# A minibinder against an archaeal cobalamin adenosyltransferase-like protein

The starting design is a helical, 64-residue minibinder lying across an archaeal cobalamin adenosyltransferase-like domain-containing protein.

Target: MVQKLYTKNGDNGTTLLLGGPIAKDSRLVHTIGCVDAFIASLDMCRLHLNSIDARKLERVQDTLIKLTVFLTLREDNDIVTKKDIGSLEKEIDILEKHIPAKFVRFNTPTSCHLNEARVRCRELERFLVKYVEKGIISKEVFAYVNRLSDWLFCQAFRFNT

Starting design: ESEMARLFRSFIPQVEDPEVREELRELLEEGNFAKLLKVFSENASRRATLQLTINVAIILEKQQ

Computed backbone of the complex, before any changes:
Amino acid sequence: MVQKLYTKNGDNGTTLLLGGPIAKDSRLVHTIGCVDAFIASLDMCRLHLNSIDARKLERVQDTLIKLTVFLTLREDNDIVTKKDIGSLEKEIDILEKHIPAKFVRFNTPTSCHLNEARVRCRELERFLVKYVEKGIISKEVFAYVNRLSDWLFCQAFRFNT
Amino acid sequence: ESEMARLFRSFIPQVEDPEVREELRELLEEGNFAKLLKVFSENASRRATLQLTINVAIILEKQQ
């Protein structure tokens, strides 16, 4: 039990922060590190995108920040909505129809950066599996990250011309 | 003062809005680290927020 971090005045949400189950979760530091790397890869993608597409990535980055704050505090918040997931799925459905069954090689700076972001997204997803299994994050949050990796693949393909 | 309190105190200057910085100092004195982190995340850059949360996680891990 981590009693030095526990204060009576901050007992509402800080119990988890100050020594609850998170204090024994060695996965937390690595998971936040994965988010950090993913956000950094998205920064690079944004440098190569028009303002409309860059703004889509900014919203993803903002959602990822909310996820890190939630994993630390375990308090309620609206990290992801069903509308957010549905929006990703609609774009995937449209773009996926044009992706060939063959190997896709990404040959432009934009497509390569988006594909790297996809890889970072999949790494984060692997760290989140245990959080979903333990009921720490909702299935909606996990579904969002899962769809996001597919969405990034579609975007990489879209810009691979 | 605890390691966690020293950490949060050191990050408060990264918020540019002086009224928010004063709110953060009040939350720190109350020991309300959860609300402090939330308010910080809403008013600081993504980079600053990530740096703060990583260091919070490191402190929590040390307490194992």
């Amino acid at each position: 039990m981590v009693q030095k971090l526990y204060t009576k005045n901050g007992d509402n949400g800080t119990t988890l922060l100050l020594g609850g189950p998170i204090a024994k979760d060695s996965r937390l530091v690595h998971t936040i590190g994965c988010v950090d790397a993913f956000i950094a890869s998205l920064d690079m993608c944004r440098l190569h995108l028009n303002s409309i597409d860059a703004r889509k990535l900014e919203r993803v980055q903002d959602t990822l920040i909310k996820l890190t704050v939630f994993l630390t505090l375990r308090e309620d918040n609206d990290i992801v909505t069903k509308k957010d997931i549905g929006s990703l799925e609609k774009e995937i459905d449209i773009l996926e129809k044009h992706i060939p069954a063959k190997f896709v090689r990404f040959n432009t700076p934009t497509s390569c950066h988006l594909n790297e972001a996809r890889v970072r997204c999949r790494e984060l997803e692997r760290f989140l599996v245990k959080y979903v299994e333990k009921g720490i994050i909702s299935k909606e949050v996990f579904a969002y990250v899962n769809r996001l990796s597919d969405w990034l693949f579609c975007q990489a393909f879209r810009f691979n011309t | 003062e605890s390691e966690m309190a020293r950490l949060f105190r050191s990050f408060i200057p990264q918020v540019e809005d002086p009224e928010v910085r004063e709110e953060l100092r009040e939350l720190l004195e109350e020991g309300n680290f959860a609300k402090l982190l939330k308010v910080f995340s809403e008013n600081a850059s993504r980079r600053a927020t990530l740096q703060l949360t990583i260091n919070v996680a490191i402190i929590l891990e040390k307490q194992q």

The binder's fourth helix supplies most of the interface. Its R46 forms a salt bridge with target D62, L50 rests against target D36, I39 and I65, and I54, A57 and I58 cover target L28, V29 and I32. From the third helix, L37 reaches target T72 and L73.

All structures and effects on binding are computed and have not been tested by experiment. Mutations always refer to the binder, and each mutant is made from, and compared with, the best design so far.

## 1. L37I+R46Y

L37 touches target T72 and L73. Binder R46 lies along target Q61 and I65 and pairs with D62, close to the target's own positively charged R46. Predicted affinity decreases sharply. The binder shifts, I37 keeps only L73, and Y46 meets I39 and I65 while hydrogen-bonding to D43. That bond may be poor compensation for the salt bridge, though either mutation could be responsible.

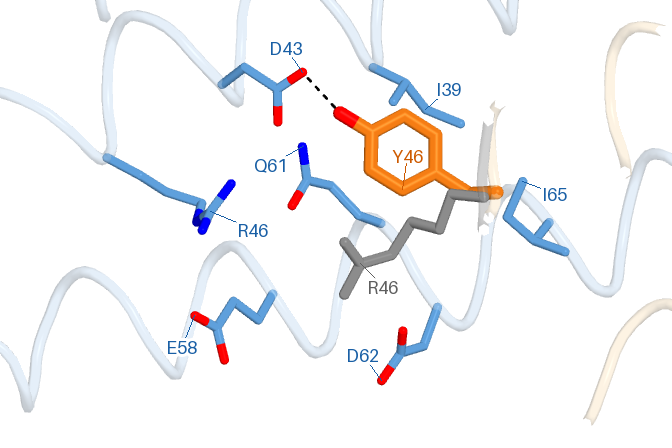
R46Y near target I39, D43, D62 and I65, with the old side chain gray, the new one orange and target residues blue. Throughout, dashed lines are the polar contacts of just the one model drawn; the discussion ignores those that don't recur across predictions.

## 2. R46T+E61Q

The arginine paired with target D62 becomes threonine, and E61, beside target V29, loses its charge. A large decrease in predicted affinity follows. Q61 retains V29, whereas T46 touches I39 and I65 without reaching D62, and binder T49 loses I65. The missing charge pair is again a plausible cause.

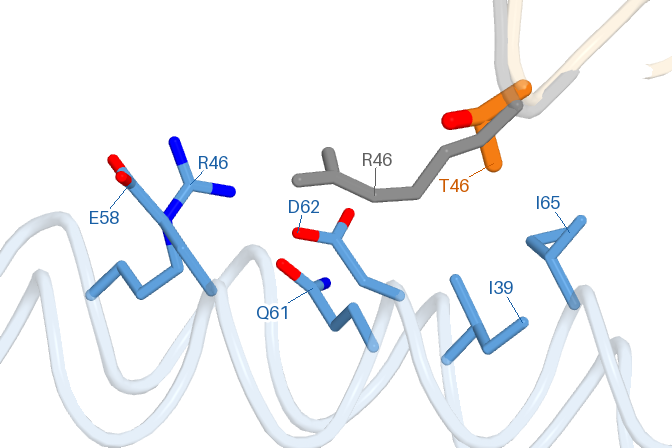
R46T with target I39, Q61, D62 and I65.

## 3. S41A+L60I

S41 only grazes target V69, while L60 rests against target L18. Predicted affinity is essentially unchanged. A41 still grazes V69, I60 trades L18 for a light touch on T72, and the shifted binder's Q64 hydrogen-bonds to the target D25 backbone. The L18 contact seems dispensable, or is offset by that bond.

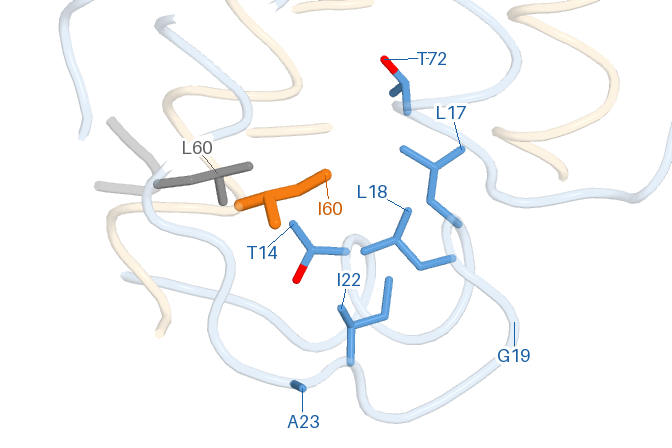
L60I with target L17, L18 and T72.

## 4. T49K+Q63I

T49 sits against target I65, and Q63 has no lasting target contact. Predicted affinity decreases greatly, and the binder cannot be placed reliably. A long, charged lysine might fit badly against hydrophobic I65, but there are no dependable contacts to support this.

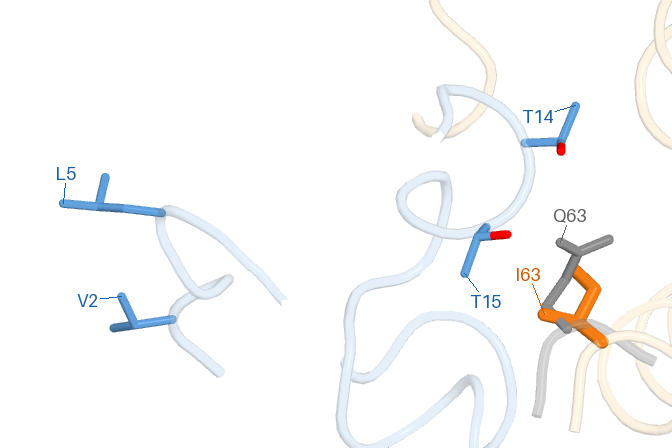
Q63I with target V2, L5, T14 and T15.

## 5. F8Q+L37F

F8, in the first helix, makes no consistent target contact; L37 meets target T72 and L73. The pair brings a steep decrease in predicted affinity. F37 adds V69 to its neighbors, but the binder sits differently. The ring may force this rearrangement, or losing hydrophobic F8 may disturb the binder's own fold.

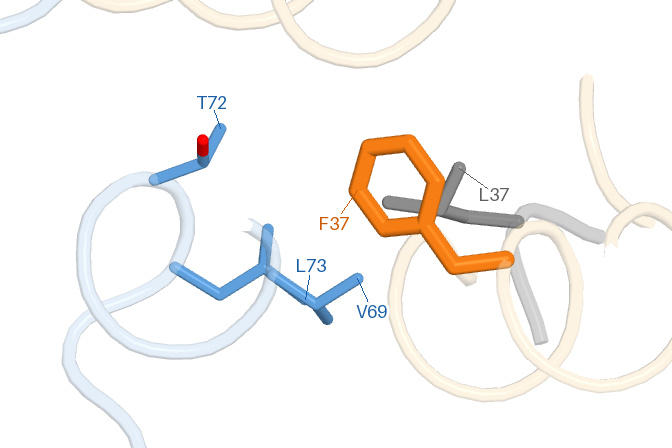
L37F with target V69, T72 and L73, the old binder superimposed on the new pose.

## 6. I54V+E61N

Both side chains shorten, I54 against target I32 and E61 against target V29. Predicted affinity holds about level. V54 keeps I32, and N61 hydrogen-bonds to the backbone of target D25 and S26. Binder M4 gains target L18 while I58 loses V29, so gains and losses may cancel.

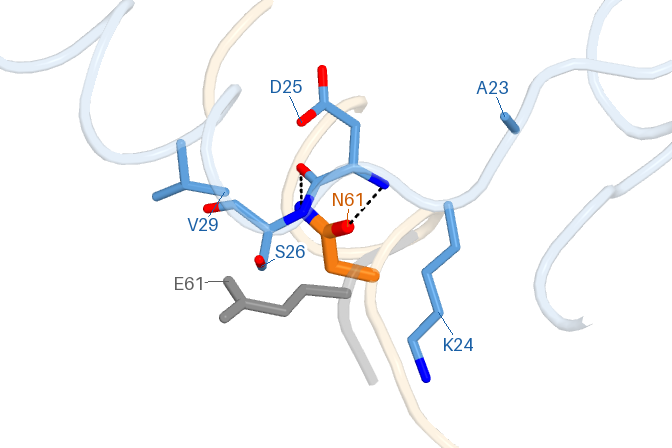
E61N with target D25, S26 and V29.

## 7. T49A+K62R

T49 contacts target I65, whereas K62 has no regular partner on the target. Predicted affinity increases, making this the best design so far. A49 retains I65, and R62 remains unengaged. The binder shifts: T53 now meets target T68 and T72, I58 moves from V29 to A23, and A57 loses V29 and L37 loses T72. A small, nonpolar alanine may let the helix settle more favorably, although its effect is not separated from that of R62.

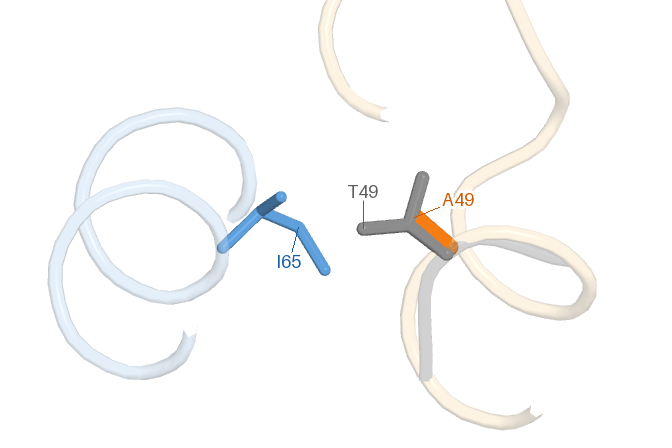
T49A beside target I65, the old binder superimposed on the new pose.

## 8. T53Q+I58V

T53 lies against target T68 and T72, and I58 against G19 and A23 in a target loop. Predicted affinity decreases markedly, with no trustworthy arrangement of the complex. Glutamine may be too long for the space beside the threonines, or valine too short for the loop.

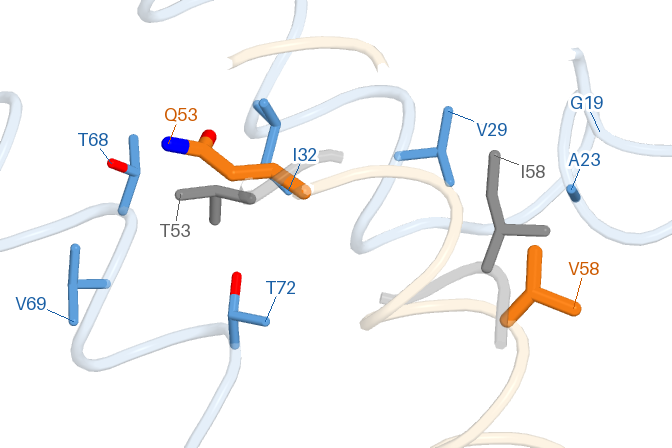
T53Q and I58V with target G19, A23, T68 and T72.

## 9. R46S+R62Q

Two arginines are replaced: R46, which pairs with target D62, and R62, which has no stable target contact. Predicted affinity decreases. The binder shifts, S46 merely brushes I39 and I65, and Q62 stays unengaged. Serine offers neither arginine's charge nor its reach, which probably contributes.

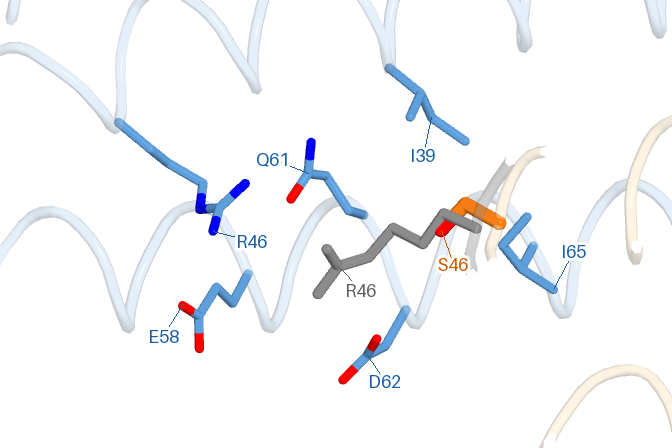
R46S with target I39, D62 and I65.

## 10. R46F+T53L

Hydrophobic residues replace R46, the partner of target D62, and T53, the neighbor of target T68 and T72. The decrease in predicted affinity is large. F46 lies against Q61, D62 and I65 but cannot form a salt bridge. L53 adds V69, yet in the shifted complex binder L37, A49 and I58 lose V69, I65 and A23, respectively. Added bulk may be displacing the helix.

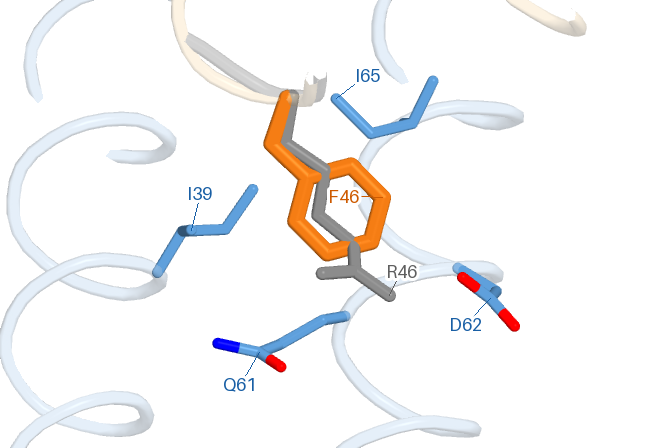
R46F with target Q61, D62 and I65, the old binder superimposed on the new pose.

## 11. S41W+R46Q

S41 skims target I65 and V69, and R46 bridges to target D62. Predicted affinity decreases heavily, and the binder's position becomes uncertain. Tryptophan could crowd the interface, and neutral glutamine cannot reproduce the charge pair; either might suffice.

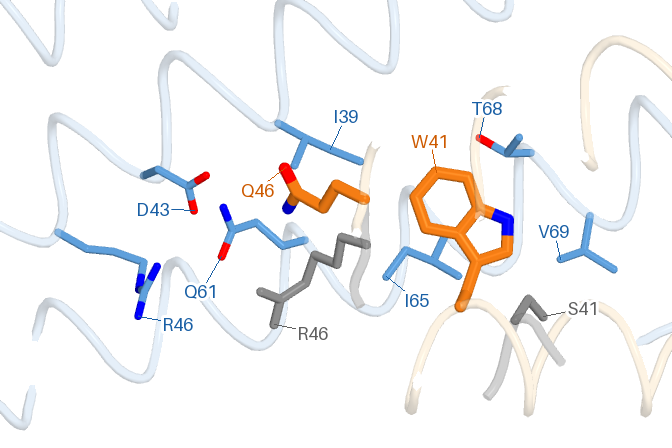
R46Q and S41W with target D43, Q61, I65 and V69.

## 12. Q14F+T53A

Q14, in the first helix, lightly touches target Q3, while T53 meets target T68 and T72. Here predicted affinity decreases substantially. F14 finds K4 and L5, but A53 only brushes I32, T68 and T72. Binder A34 and K38 lose L73, though L37 gains T72 and L50 gains T68. With glutamine, leucine and alanine all appearing in poorer mutants, position 53 may need threonine's particular size and shape.

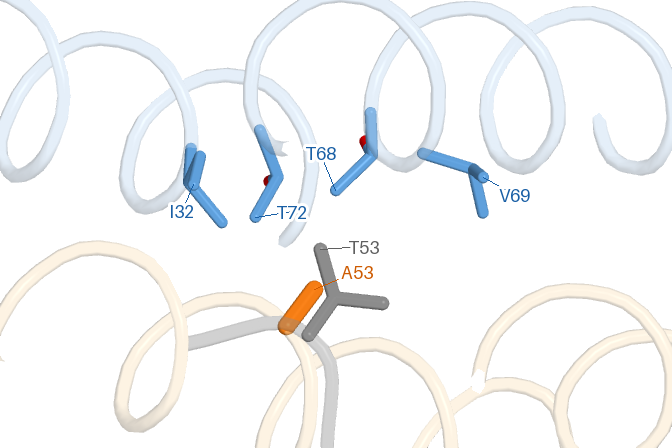
T53A with target I32, T68, V69 and T72.

## 13. A34K+I54A

A34, in the third helix, touches target L73, and I54 contacts target L18 and I32. The result is an increase in predicted affinity, and this mutant becomes the best design so far. K34 keeps L73 and adds a salt bridge to E75, while A54 retains I32 alone. Lysine suits a spot where a hydrophobic residue adjoins an acidic one, so it is a likely contributor, though the smaller residue at 54 could also help.

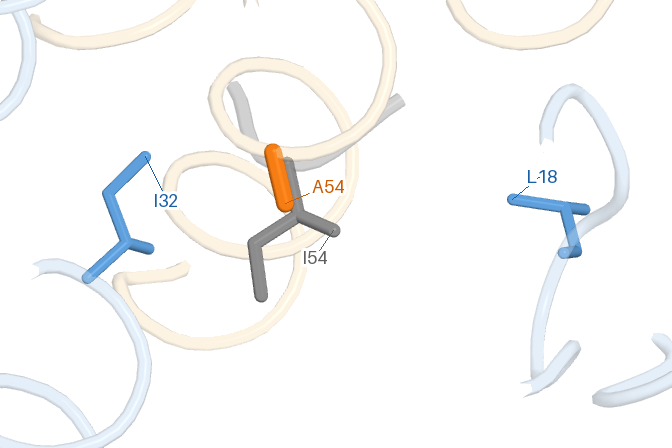
I54A with target L18 and I32.

## 14. N55A+E61N

N55 brushes target T15 and L17, and E61 now hydrogen-bonds to target S26. This time predicted affinity decreases. A55 has no lasting contact, and N61 only skims S26 and L28. As the binder shifts, its A54 loses I32, although K38 pairs with target D76. E61N was tolerated in mutant 6, where it made backbone hydrogen bonds, so its effect may depend on the pose, or N55A may be responsible.

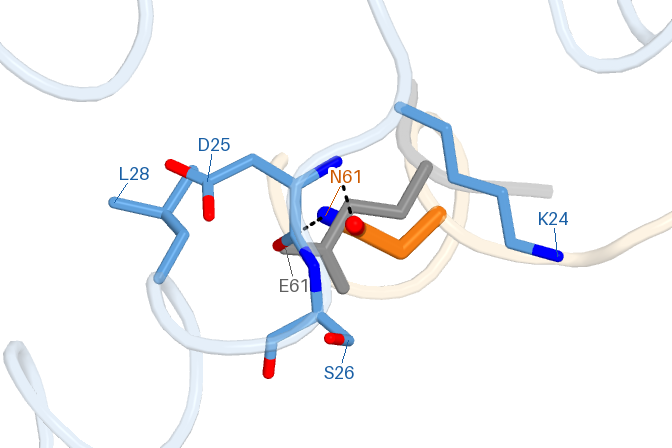
E61N with target D25, S26 and L28, the old binder superimposed on the new pose.

## 15. Q14L+S41A

Q14 rests against target Q3, and S41 grazes target I65 and V69. There is no appreciable change in predicted affinity. The binder shifts, L14 loses Q3, and A41 keeps the same light contacts. Neither the Q3 contact nor the serine hydroxyl appears essential.

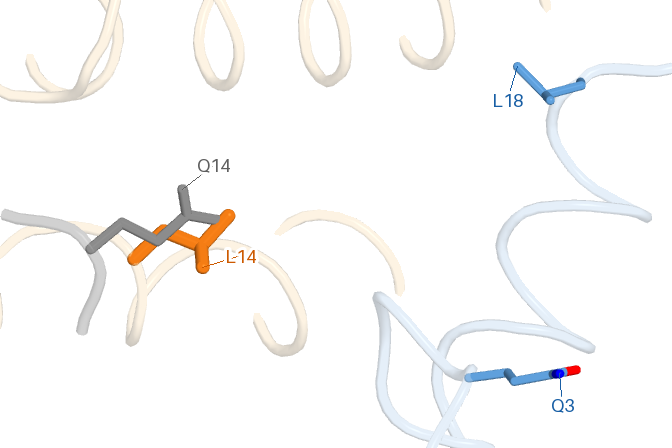
Q14L with target Q3 and L18.

## 16. E16S+S41A

E16, in a binder loop, glances off target M1, while S41 lies just within reach of target I65 and V69. Predicted affinity stays much the same. S16 loses M1, A41 behaves like the serine, and binder N55 gains a hydrogen bond to the target L18 backbone. Both mutated positions appear to contribute little.

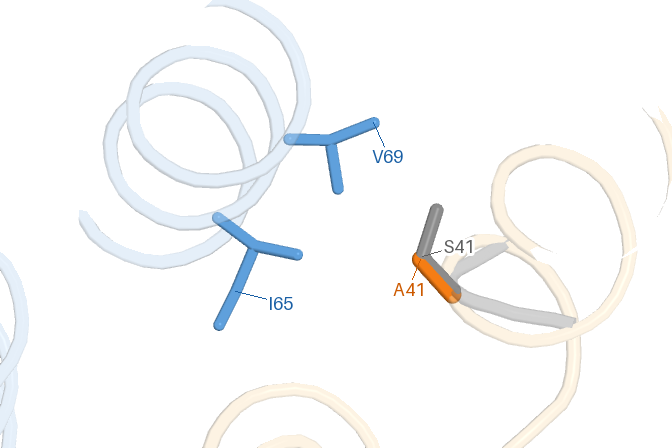
S41A with target I65 and V69.

## What this target favors

The best design overall is mutant 13, which carries A34K+T49A+I54A+K62R. Its predicted affinity exceeds that of the starting design, and its interface is modeled with confidence.

Final design: ESEMARLFRSFIPQVEDPEVREELRELLEEGNFKKLLKVFSENASRRAALQLTANVAIILERQQ

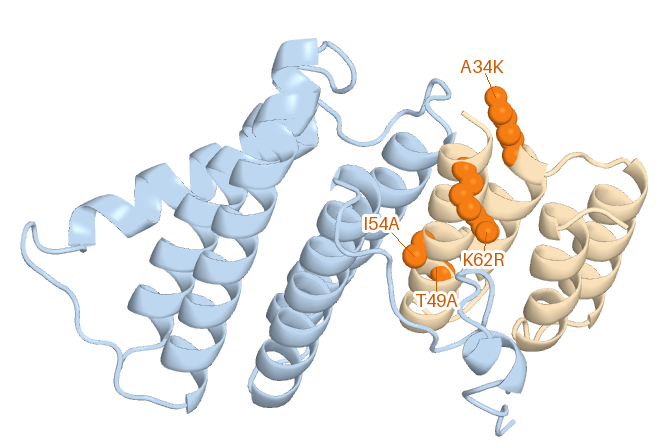
The final complex, with the target pale blue, the binder pale orange and side chains that differ from the start as orange spheres.

The predictions favor a closely fitted fourth helix with well-placed positive charges nearby. Arginine at binder position 46 pairs with target D62 and lies along Q61 and I65. Every mutant replacing it has lower predicted affinity, despite the like charge it faces on the target. On the third helix, K34 and K38 both contact target L73 and pair with E75, while L37 covers V69 and L73.

Along the fourth helix, the favored design has alanine at 49 against target I65, threonine at 53 against T68 and T72, and alanine at 54 against I32. Nonpolar L50, V56, A57 and I58 meet target I65, T72, L28 and V29, respectively, and E61 hydrogen-bonds to S26. Position 41 accepts serine or alanine, and positions 14, 16 and 60 allow some variation.

The predictions argue against removing the charge at 46, replacing L37 or T53, or putting large side chains at 41 or 49. Because every mutant carries two mutations, these preferences remain inferences about individual positions.